# Reading a nanobody interface on an MmcQ/YjbR family protein

A phenylalanine at the end of a helix was the landmark of this site, offering its aromatic ring to a binder between a short loop and a second, acidic helix. It belonged to the target, an MmcQ/YjbR family DNA-binding protein from Mucilaginibacter, and the binder was a nanobody (VHH). All structures and effects on binding described here were computed rather than measured, and may be mistaken.

Target sequence: MPKTIITGKKVTDLETARKIVLAQPETEEFDHFGRPAFRIKKKRVFATLWPAENRMMVKLTPIDQSVFNSFDPAIFYPVQNKWGLDGATFVELSKVRLDMLEDVIHTAWETANTKPTKNKKL

Starting nanobody: QLQLVESGGGLVQAGGSLRLSCTASGSTDAMGWFRQGPGKEREFVASINVGSGTTYYVDSVKGRFTISRDNAKNTLYLQMNSLKSEDTAVYYCAAINWRPRRRSTHWGKGTRVTVSS

A model of the two together, with the target as the first chain:
Amino acid sequence: MPKTIITGKKVTDLETARKIVLAQPETEEFDHFGRPAFRIKKKRVFATLWPAENRMMVKLTPIDQSVFNSFDPAIFYPVQNKWGLDGATFVELSKVRLDMLEDVIHTAWETANTKPTKNKKL
Amino acid sequence: QLQLVESGGGLVQAGGSLRLSCTASGSTDAMGWFRQGPGKEREFVASINVGSGTTYYVDSVKGRFTISRDNAKNTLYLQMNSLKSEDTAVYYCAAINWRPRRRSTHWGKGTRVTVSS
């Protein structure tokens, strides 16, 4: 007789993250150097999936990154390079609650949806 | 609307101490301190996760600052010891709340800390 152990929580799900991102208005998926990437049509990328590491990257403002990071740096932490200094943030999919994942994805979408200043040099 | 009321800022000599307080009018999921020095952008100082009690600090304040919270009073504290001139800033209390809707981040009006030699 087969036994099935049902966990009470879905721990990791890249497909769930993908569905949430694509539910954002005017969002399209494309391949970015071998990773699924997401942008608002005719605007900048705001998220990528990192399947091998079971995480995603979202682009936030530095202040929003600091706020999410301050909540739990095991879940939300900067990318380890210059993009992280500009707000690029990893999300640990195995640790994040669904409501926090929805929130951080929507926050990244809002950041990308704001009218950007024209071609600023940093 | 969630209200954050800060107190405890002031003028202090280098090497001195101050204790900042911030009272929240409602429940929060995390609280923290940010600061903005003259001519600088606002930066993270310290935070505490309300549920777990886990604390986080920027490297420049580790060992000198201690964040704590009185859960019953919804009051956040920052004990600042061994103060340096580079700690001069307006200190902002911040709170993260995922209730009643998606994350909202609330900011206090700030309390000024001036460290003189």
């Amino acid at each position: 007789m087969p036994k099935t152990i049902i966990t009470g929580k879905k721990v990791t799900d890249l497909e769930t993250a993908r569905k949430i991102v694509l539910a954002q208005p005017e969002t399209e998926e494309f391949d970015h150097f071998g990773r699924p990437a997401f942008r608002i049509k005719k605007k900048r990328v705001f998220a990528t999936l990192w399947p091998a590491e079971n995480r995603m990257m979202v682009k936030l403002t530095p202040i929003d990154q600091s706020v999410f990071n301050s909540f739990d740096p095991a879940i939300f932490y900067p990318v380890q390079n210059k993009w992280g200094l500009d707000g690029a943030t990893f999300v640990e999919l195995s640790k994040v609650r669904l409501d926090m994942l929805e929130d951080v994805i929507h926050t990244a979408w809002e950041t990308a949806n704001t009218k950007p200043t024209k071609n600023k040099k940093l | 609307q969630l209200q954050l009321v800060e107190s405890g800022g002031g003028l202090v000599q280098a090497g001195g101490s101050l204790r900042l307080s911030c009272t929240a009018s409602g429940s929060t999921d995390a609280m923290g301190w940010f600061r903005q020095g003259p001519g600088k952008e606002r930066e993270f100082v310290a935070s505490i996760n309300v549920g777990s009690g886990t604390t986080y600090y920027v490297d420049s304040v580790k060992g000198r600052f201690t964040i704590s919270r009185d859960n019953a009073k919804n009051t956040l504290y920052l004990q600042m010891n061994s103060l340096k001139s580079e700690d001069t800033a307006v200190y902002y209390c911040a709170a993260i709340n995922w209730r009643p809707r998606r994350r909202s981040t609330h900011w206090g009006k700030g309390t000024r800390v001036t460290v003189s030699s």

Numbering runs sequentially along each chain, with no antibody scheme, and mutations always refer to the binder.

In the starting model, binder Trp98 lay against target Phe68, Phe71 and Met100, while binder Phe34, Ile96 and Thr105 gathered around target Val67. Beside this hydrophobic patch, binder Arg102 and Arg103 reached toward acidic side chains. Each candidate was made from the best design so far and compared with it.

## Target Ser70, Phe71 and the acidic flank

Ser47→Leu/Arg102→His gave a predicted loss. Binder Ser47 had hydrogen-bonded to the backbone of target Ser70. Binder Arg102 had rested on target His106, with a hydrogen bond to Thr107 and a salt bridge to Glu110. Leucine has no hydroxyl, and histidine is shorter than arginine and usually neutral, so either change could have been responsible. The candidate could not be placed reliably on the target.

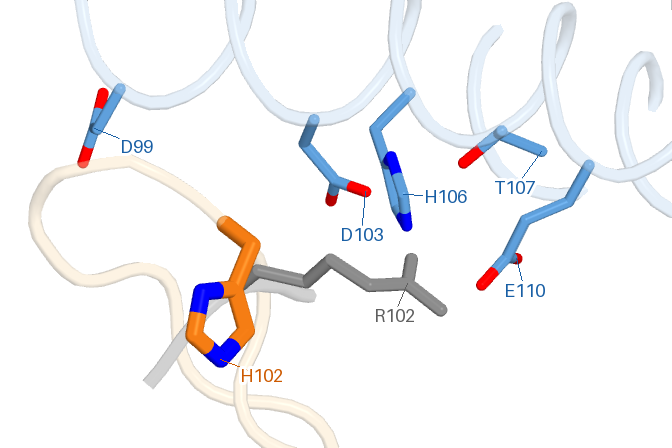
Arg102→His near target His106, Thr107 and Glu110, with the old side chain in gray, the new one in orange and target residues in blue. Dashes in these pictures mark polar contacts in a single prediction; the text counts only contacts that most of the models share.

Asn49→Phe also brought a predicted loss. Binder Asn49 had only grazed target Phe71. Two aromatic rings can pack well, but only with suitable room and orientation, and here no dependable binding geometry emerged. The larger side chain may have crowded the edge of the site.

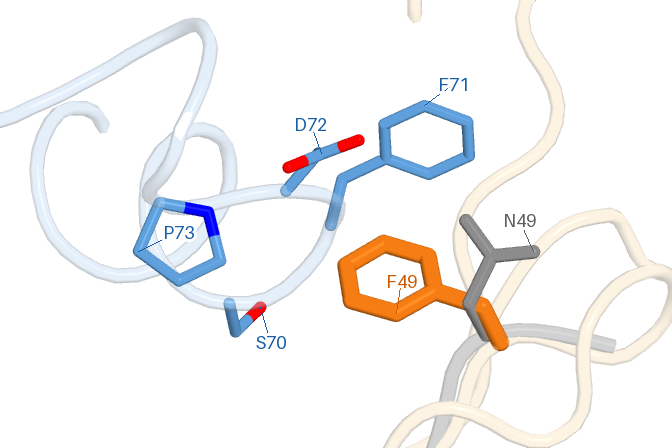
Asn49→Phe, overlaid on the earlier pose, with target Ser70, Phe71, Asp72 and Pro73.

For Asp29→Phe, the result was a predicted loss. Binder Asp29 had likewise made only glancing contact with target Phe71, and the variant's position on the target was uncertain. The mutation exchanged a small, charged side chain for a bulky, nonpolar one, but so faint a contact did not explain the outcome.

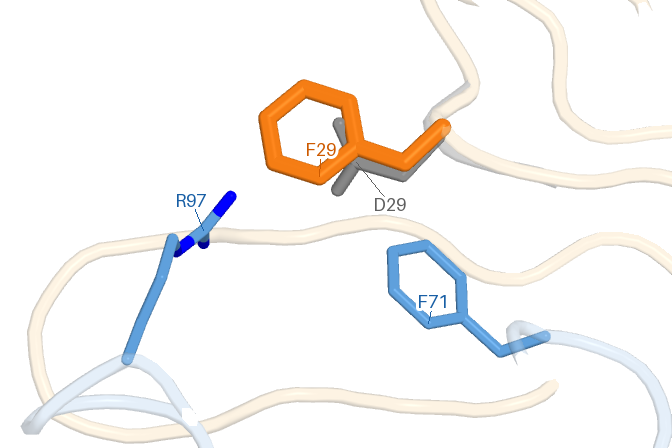
Asp29→Phe, overlaid on the earlier pose, with target Phe71 and Arg97.

The pair Asn49→Phe/Gly51→Pro produced a predicted loss. Binder Asn49 had brushed target Phe71, Gly51 had made no lasting contact, and the new complex was poorly defined. Proline restricts the backbone where glycine leaves it free. Since phenylalanine at 49 had already been unfavorable alone, however, the proline could only be said not to have rescued it.

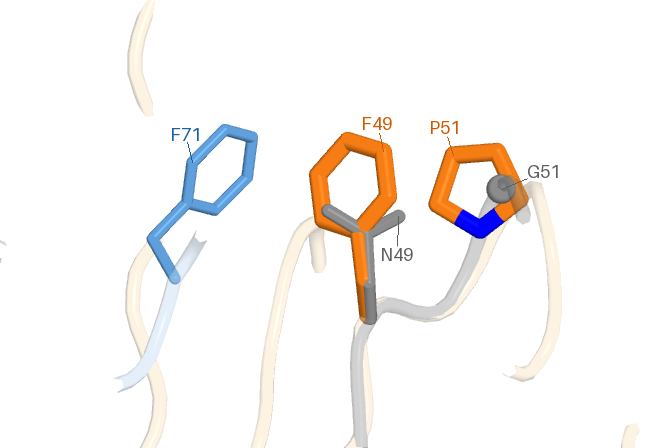
Asn49→Phe/Gly51→Pro, overlaid on the earlier pose, with target Phe71.

Asp29→Asn/Arg102→Lys led to a predicted loss. Both changes were conservative: asparagine kept the size of the residue beside target Phe71, and lysine kept the positive charge that had paired with target Glu110. Even so, the binder found no convincing placement. Removing the negative charge or losing arginine's broad hydrogen-bonding tip might have mattered, and this candidate could not separate them.

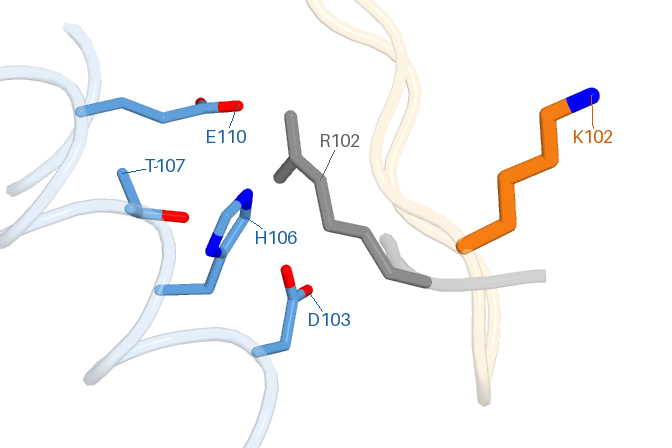
Arg102→Lys with target Asp103, His106, Thr107 and Glu110.

With Ala30→Ile/Asn49→Tyr came a predicted loss. The methyl group of binder Ala30 had sat against target Phe71, with binder Asn49 at the fringe of the same residue. Both mutations added bulk, and no trustworthy arrangement resulted. Together with the phenylalanine variants, this suggested that the rim around target Phe71 accepted large side chains poorly, although isoleucine at 30 was never tested alone.

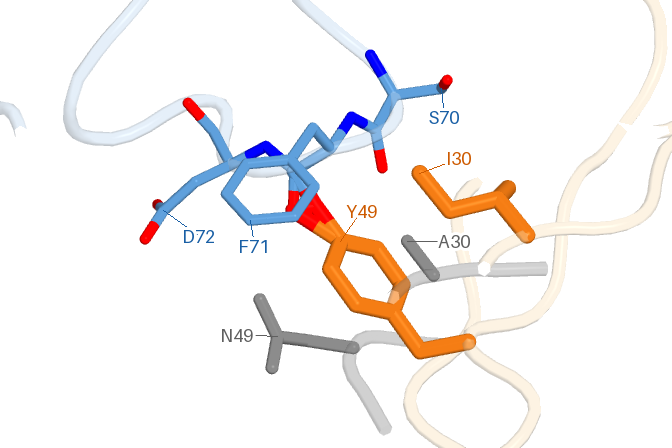
Ala30→Ile/Asn49→Tyr with target Ser70, Phe71 and Asp72.

## The binder's third loop against the target helices

Arg102→His, made on its own, gave a predicted loss. The arginine had spanned target His106, Thr107 and Glu110, whereas the histidine variant had no well-defined position. This mutation was therefore unfavorable even without Ser47→Leu, plausibly because a short, rigid ring could not follow the helix surface as a long, flexible chain could. The starting nanobody remained the best design so far.

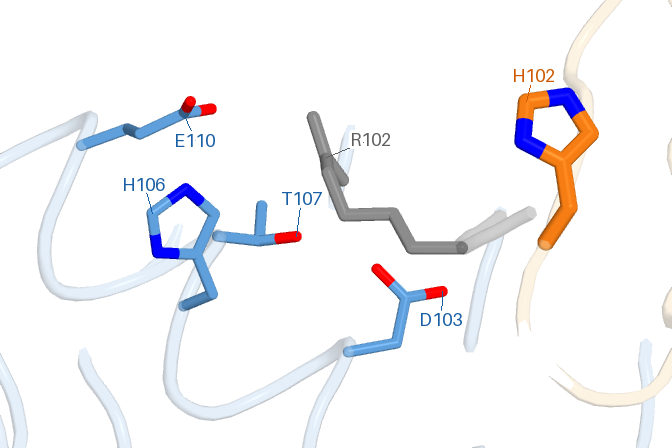
Arg102→His with target Asp103, His106, Thr107 and Glu110.

Arg103→His/Thr105→Leu gave a large predicted gain. Binder Arg103 had formed salt bridges with target Asp64 and Asp103 and a hydrogen bond to Thr107. Histidine gave these up, but kept the packing against target Phe68 and Asp103 and the backbone hydrogen bond to Asp103. It also made a further hydrogen bond to that aspartate and touched target Val67. Binder Leu105 met Val67 as threonine had, now with a wholly nonpolar side chain.

A compact ring and a leucine probably suited this boundary between hydrophobic and acidic surface. Elsewhere, binder Phe34 reached target Ile63, binder Phe44 moved from target Ser70 to Ser66, and binder Asn49 replaced Ser47 in bonding to the Ser70 backbone. Both mutations were carried forward.

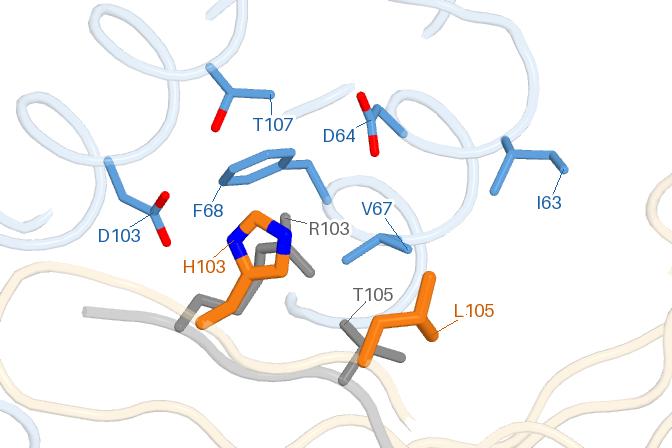
Arg103→His/Thr105→Leu with target Ile63, Asp64, Val67, Phe68, Asp103 and Thr107.

Ser52→Gly caused a large predicted loss. Neither residue held a steady contact with the target, although binder His103 lost its packing against target Val67. Glycine may have loosened the binder's second loop, but local contacts did not account for so large an effect.

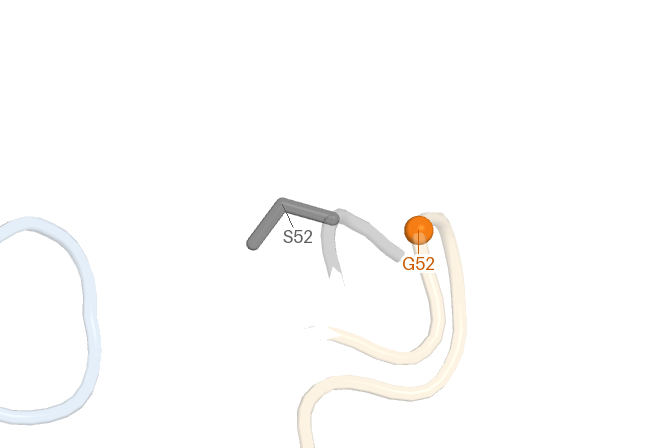
Ser52→Gly, with no target residue close enough to be drawn.

In the His103/Leu105 background, Arg102→His brought a large predicted loss. Here binder Arg102 had formed salt bridges with target Asp103 and Glu110, while lying against His106 and hydrogen-bonding to it. Histidine again left the complex unresolved, so the neighboring mutations had not made this substitution acceptable.

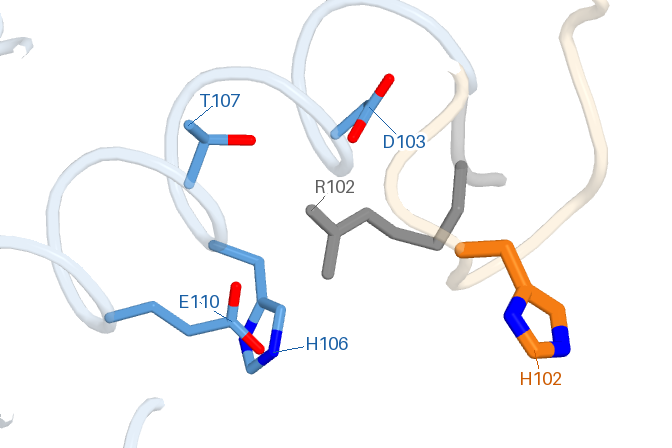
Arg102→His beside target Asp103, His106, Thr107 and Glu110.

The reversal His103→Arg resulted in a large predicted loss. Arginine still touched target Phe68, and it formed a salt bridge with Asp103 and a hydrogen bond to Thr107, but it lacked histidine's contact with Val67 and backbone bond to Asp103. The binder shifted, and its Arg102 let go of target His106 and Glu110. Because Leu105 stayed in place, this candidate isolated the value of binder His103. Fit appeared to count for more here than an opposite charge.

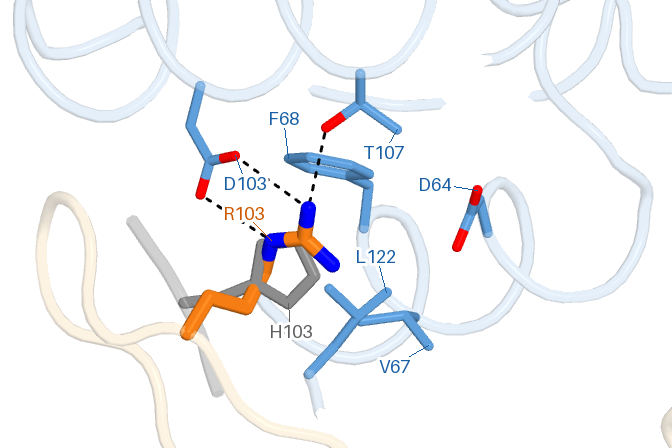
His103→Arg with target Asp64, Val67, Phe68, Asp103 and Thr107.

For Arg102→Ser, the predicted loss was large. Serine can form hydrogen bonds, but it is far too short to span target Asp103, His106 and Glu110 as arginine had. No reliable complex was obtained, which was consistent with a need for reach at this position.

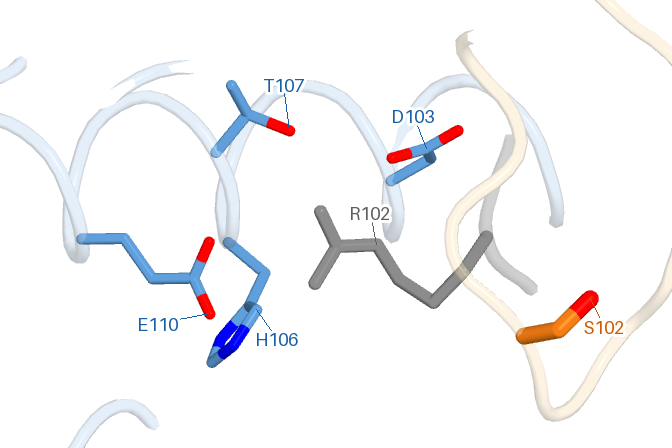
Arg102→Ser, overlaid on the earlier pose, with target Asp103, His106, Thr107 and Glu110.

## The target loop at Asp72 and Pro73

Thr54→Ile produced a predicted gain. Threonine had made no persistent contact, whereas isoleucine lay against target Asp72 and Pro73. A proline ring offers a small nonpolar surface, which the longer hydrocarbon side chain probably covered better.

Nearby, binder Tyr56 gained packing and a hydrogen bond with target Asn69, and binder Ser47 bonded to target Ser70. Binder Asn49 lost its bond to the Ser70 backbone, and binder Arg102 its packing against target His106. Ile54 joined His103 and Leu105 in the best design so far.

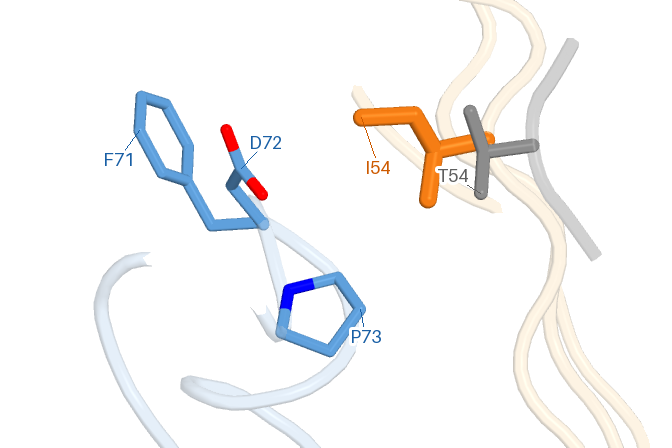
Thr54→Ile with target Phe71, Asp72 and Pro73.

Asn49→Ile/Tyr56→Met led to a large predicted loss. By this stage binder Asn49 had a hydrogen bond to the backbone of target Phe71, while binder Tyr56 bonded to target Asn69 and covered Pro73. The nonpolar replacements removed both hydrogen-bonding groups, and the binder could not be positioned with confidence. The result matched the earlier losses involving position 49, though it did not isolate either mutation.

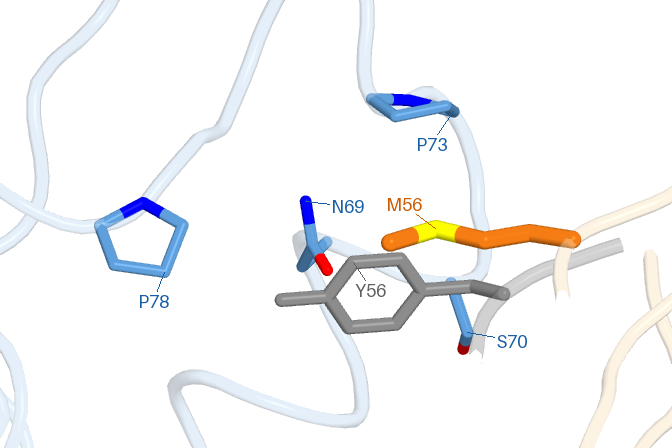
Tyr56→Met with target Asn69, Ser70, Pro73 and Pro78.

## The hydrophobic patch and its borders

With Trp98→Met, the outcome was a predicted loss. Tryptophan had rested on target Phe71 and Met100, and methionine kept both while also reaching Phe68. Elsewhere, binder Ala30 met target Ser70, but binder Ile54 left target Asp72 and binder Tyr56 lost its hydrogen bond to target Asn69. Touching more residues need not mean fitting better: the broad, rigid indole probably filled this patch more effectively than a thin, flexible chain.

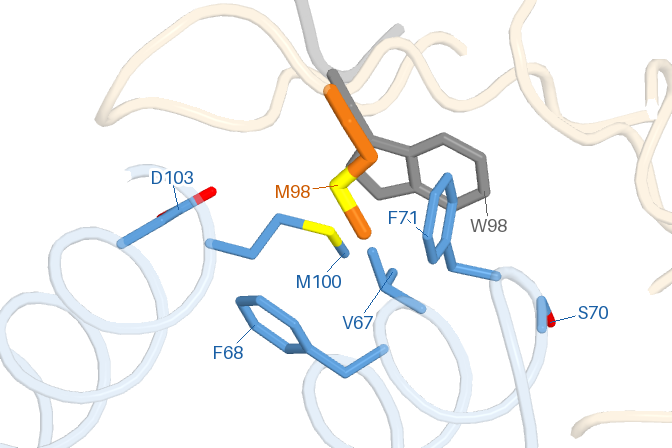
Trp98→Met with target Val67, Phe68, Phe71 and Met100.

Tyr56→Ile/Arg102→Lys left the prediction about unchanged. Isoleucine preserved the packing against target Asn69 and Pro73 without tyrosine's hydrogen bond. Lysine formed a salt bridge with target Glu110, which arginine had only skimmed in this background. Binder Asn49 regained its bond to the target Ser70 backbone, while binder Ile54 lost contact with target Asp72. Both mutations may have been tolerated, or their effects may have cancelled. Neither was kept.

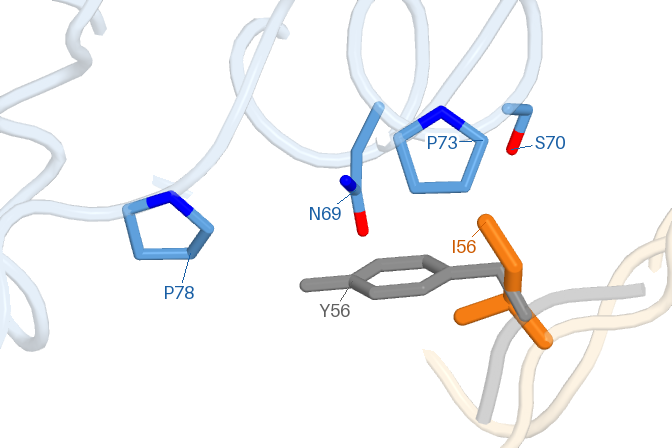
Tyr56→Ile with target Asn69, Ser70, Pro73 and Pro78.

Arg102→Tyr gave a large predicted loss. The arginine had been only loosely in touch with target Asp103 and Glu110, so lost contacts hardly explained why the variant had no settled placement. As with histidine, a stiff ring may have fitted badly where a flexible chain could adapt.

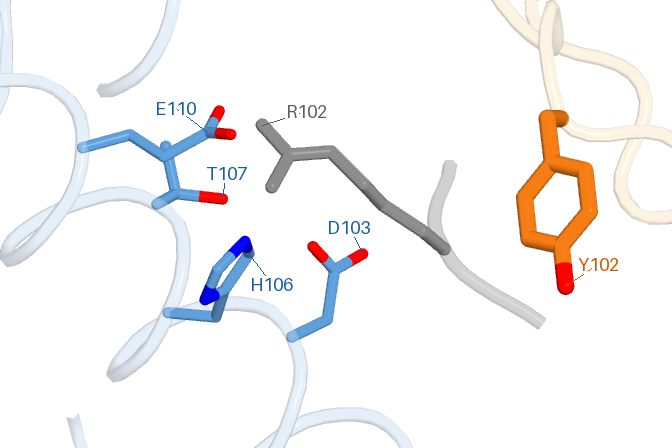
Arg102→Tyr, overlaid on the earlier pose, with target Asp103, His106, Thr107 and Glu110.

Arg99→Gly brought a predicted gain. Binder Arg99 had no stable partner on the target, and glycine came only just within reach of target Asp99. Binder Arg102 regained its packing against target His106, while binder Ile54 lost target Asp72. The effect was probably indirect, with glycine perhaps letting the loop beside binder Trp98 settle more comfortably. Gly99 was carried forward.

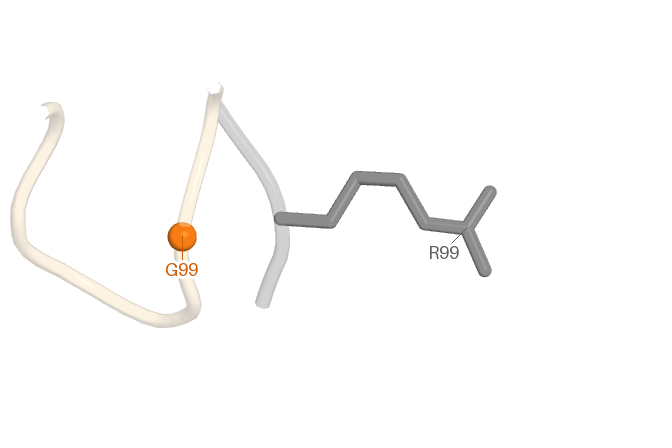
Arg99→Gly, with no target residue near enough to be shown.

After Arg102→Met, predicted binding stayed about the same. Arginine had packed against target His106 and hydrogen-bonded to it, whereas methionine merely brushed target Asp103. Binder His103 gained contact with target Thr107, and binder Trp98 lost contact with target Val67. Methionine is long and flexible but uncharged, so in this background shape seemed more important than charge at position 102. The arginine was retained.

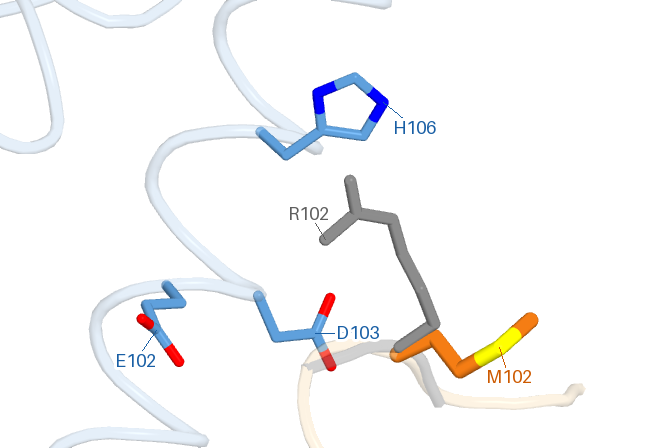
Arg102→Met with target Glu102, Asp103 and His106.

## The whole interface

The best design overall carried Thr54→Ile/Arg99→Gly/Arg103→His/Thr105→Leu. It showed a large predicted gain over the start, and its interface was modelled with confidence.

Final nanobody: QLQLVESGGGLVQAGGSLRLSCTASGSTDAMGWFRQGPGKEREFVASINVGSGITYYVDSVKGRFTISRDNAKNTLYLQMNSLKSEDTAVYYCAAINWGPRRHSLHWGKGTRVTVSS

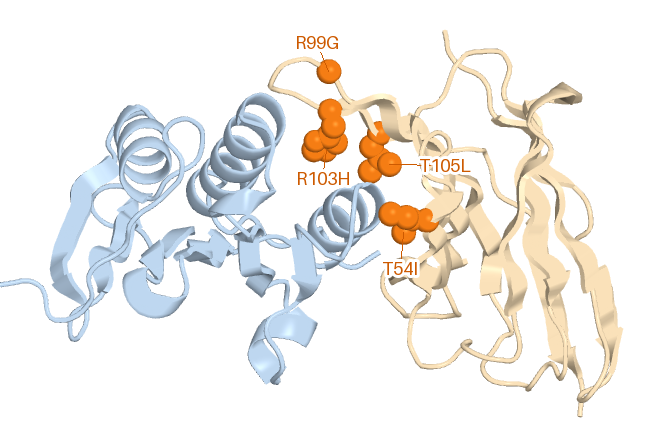
The whole final complex, with the target in pale blue, the binder in pale orange and the side chains that differ from the start as orange spheres.

The predictions favored a binder that covered the target's hydrophobic helix face with well-fitting side chains. Binder Trp98, preferred over methionine, lay across target Val67, Ser70, Phe71 and Met100. Binder Ile96 and Leu105 added aliphatic packing on target Val67, although the leucine's own contribution was not established. The binder's aromatic Phe34, Phe44 and Trp107, which were never varied, together covered target Ile63 and Ser66.

Along the acidic helix, the predictions favored histidine at binder position 103, where it combined packing on target Val67 and Phe68 with hydrogen bonding to target Asp103. Binder position 102 suited a long, flexible chain such as arginine or methionine, and binder Arg101 supplied a salt bridge to target Glu102. At the other edge, the favored arrangement placed binder Ile54 and Tyr56 against target Pro73, with the small, polar binder residues Ser47 and Asn49 bonding to target Ser70 and the Phe71 backbone, respectively.

The binder changes to avoid, by these predictions, were histidine, tyrosine or serine at 102, arginine at 103, and bulky aromatic residues at 29 or 49. Glycine had to be judged position by position, since it was favored at 99 and strongly disfavored at 52.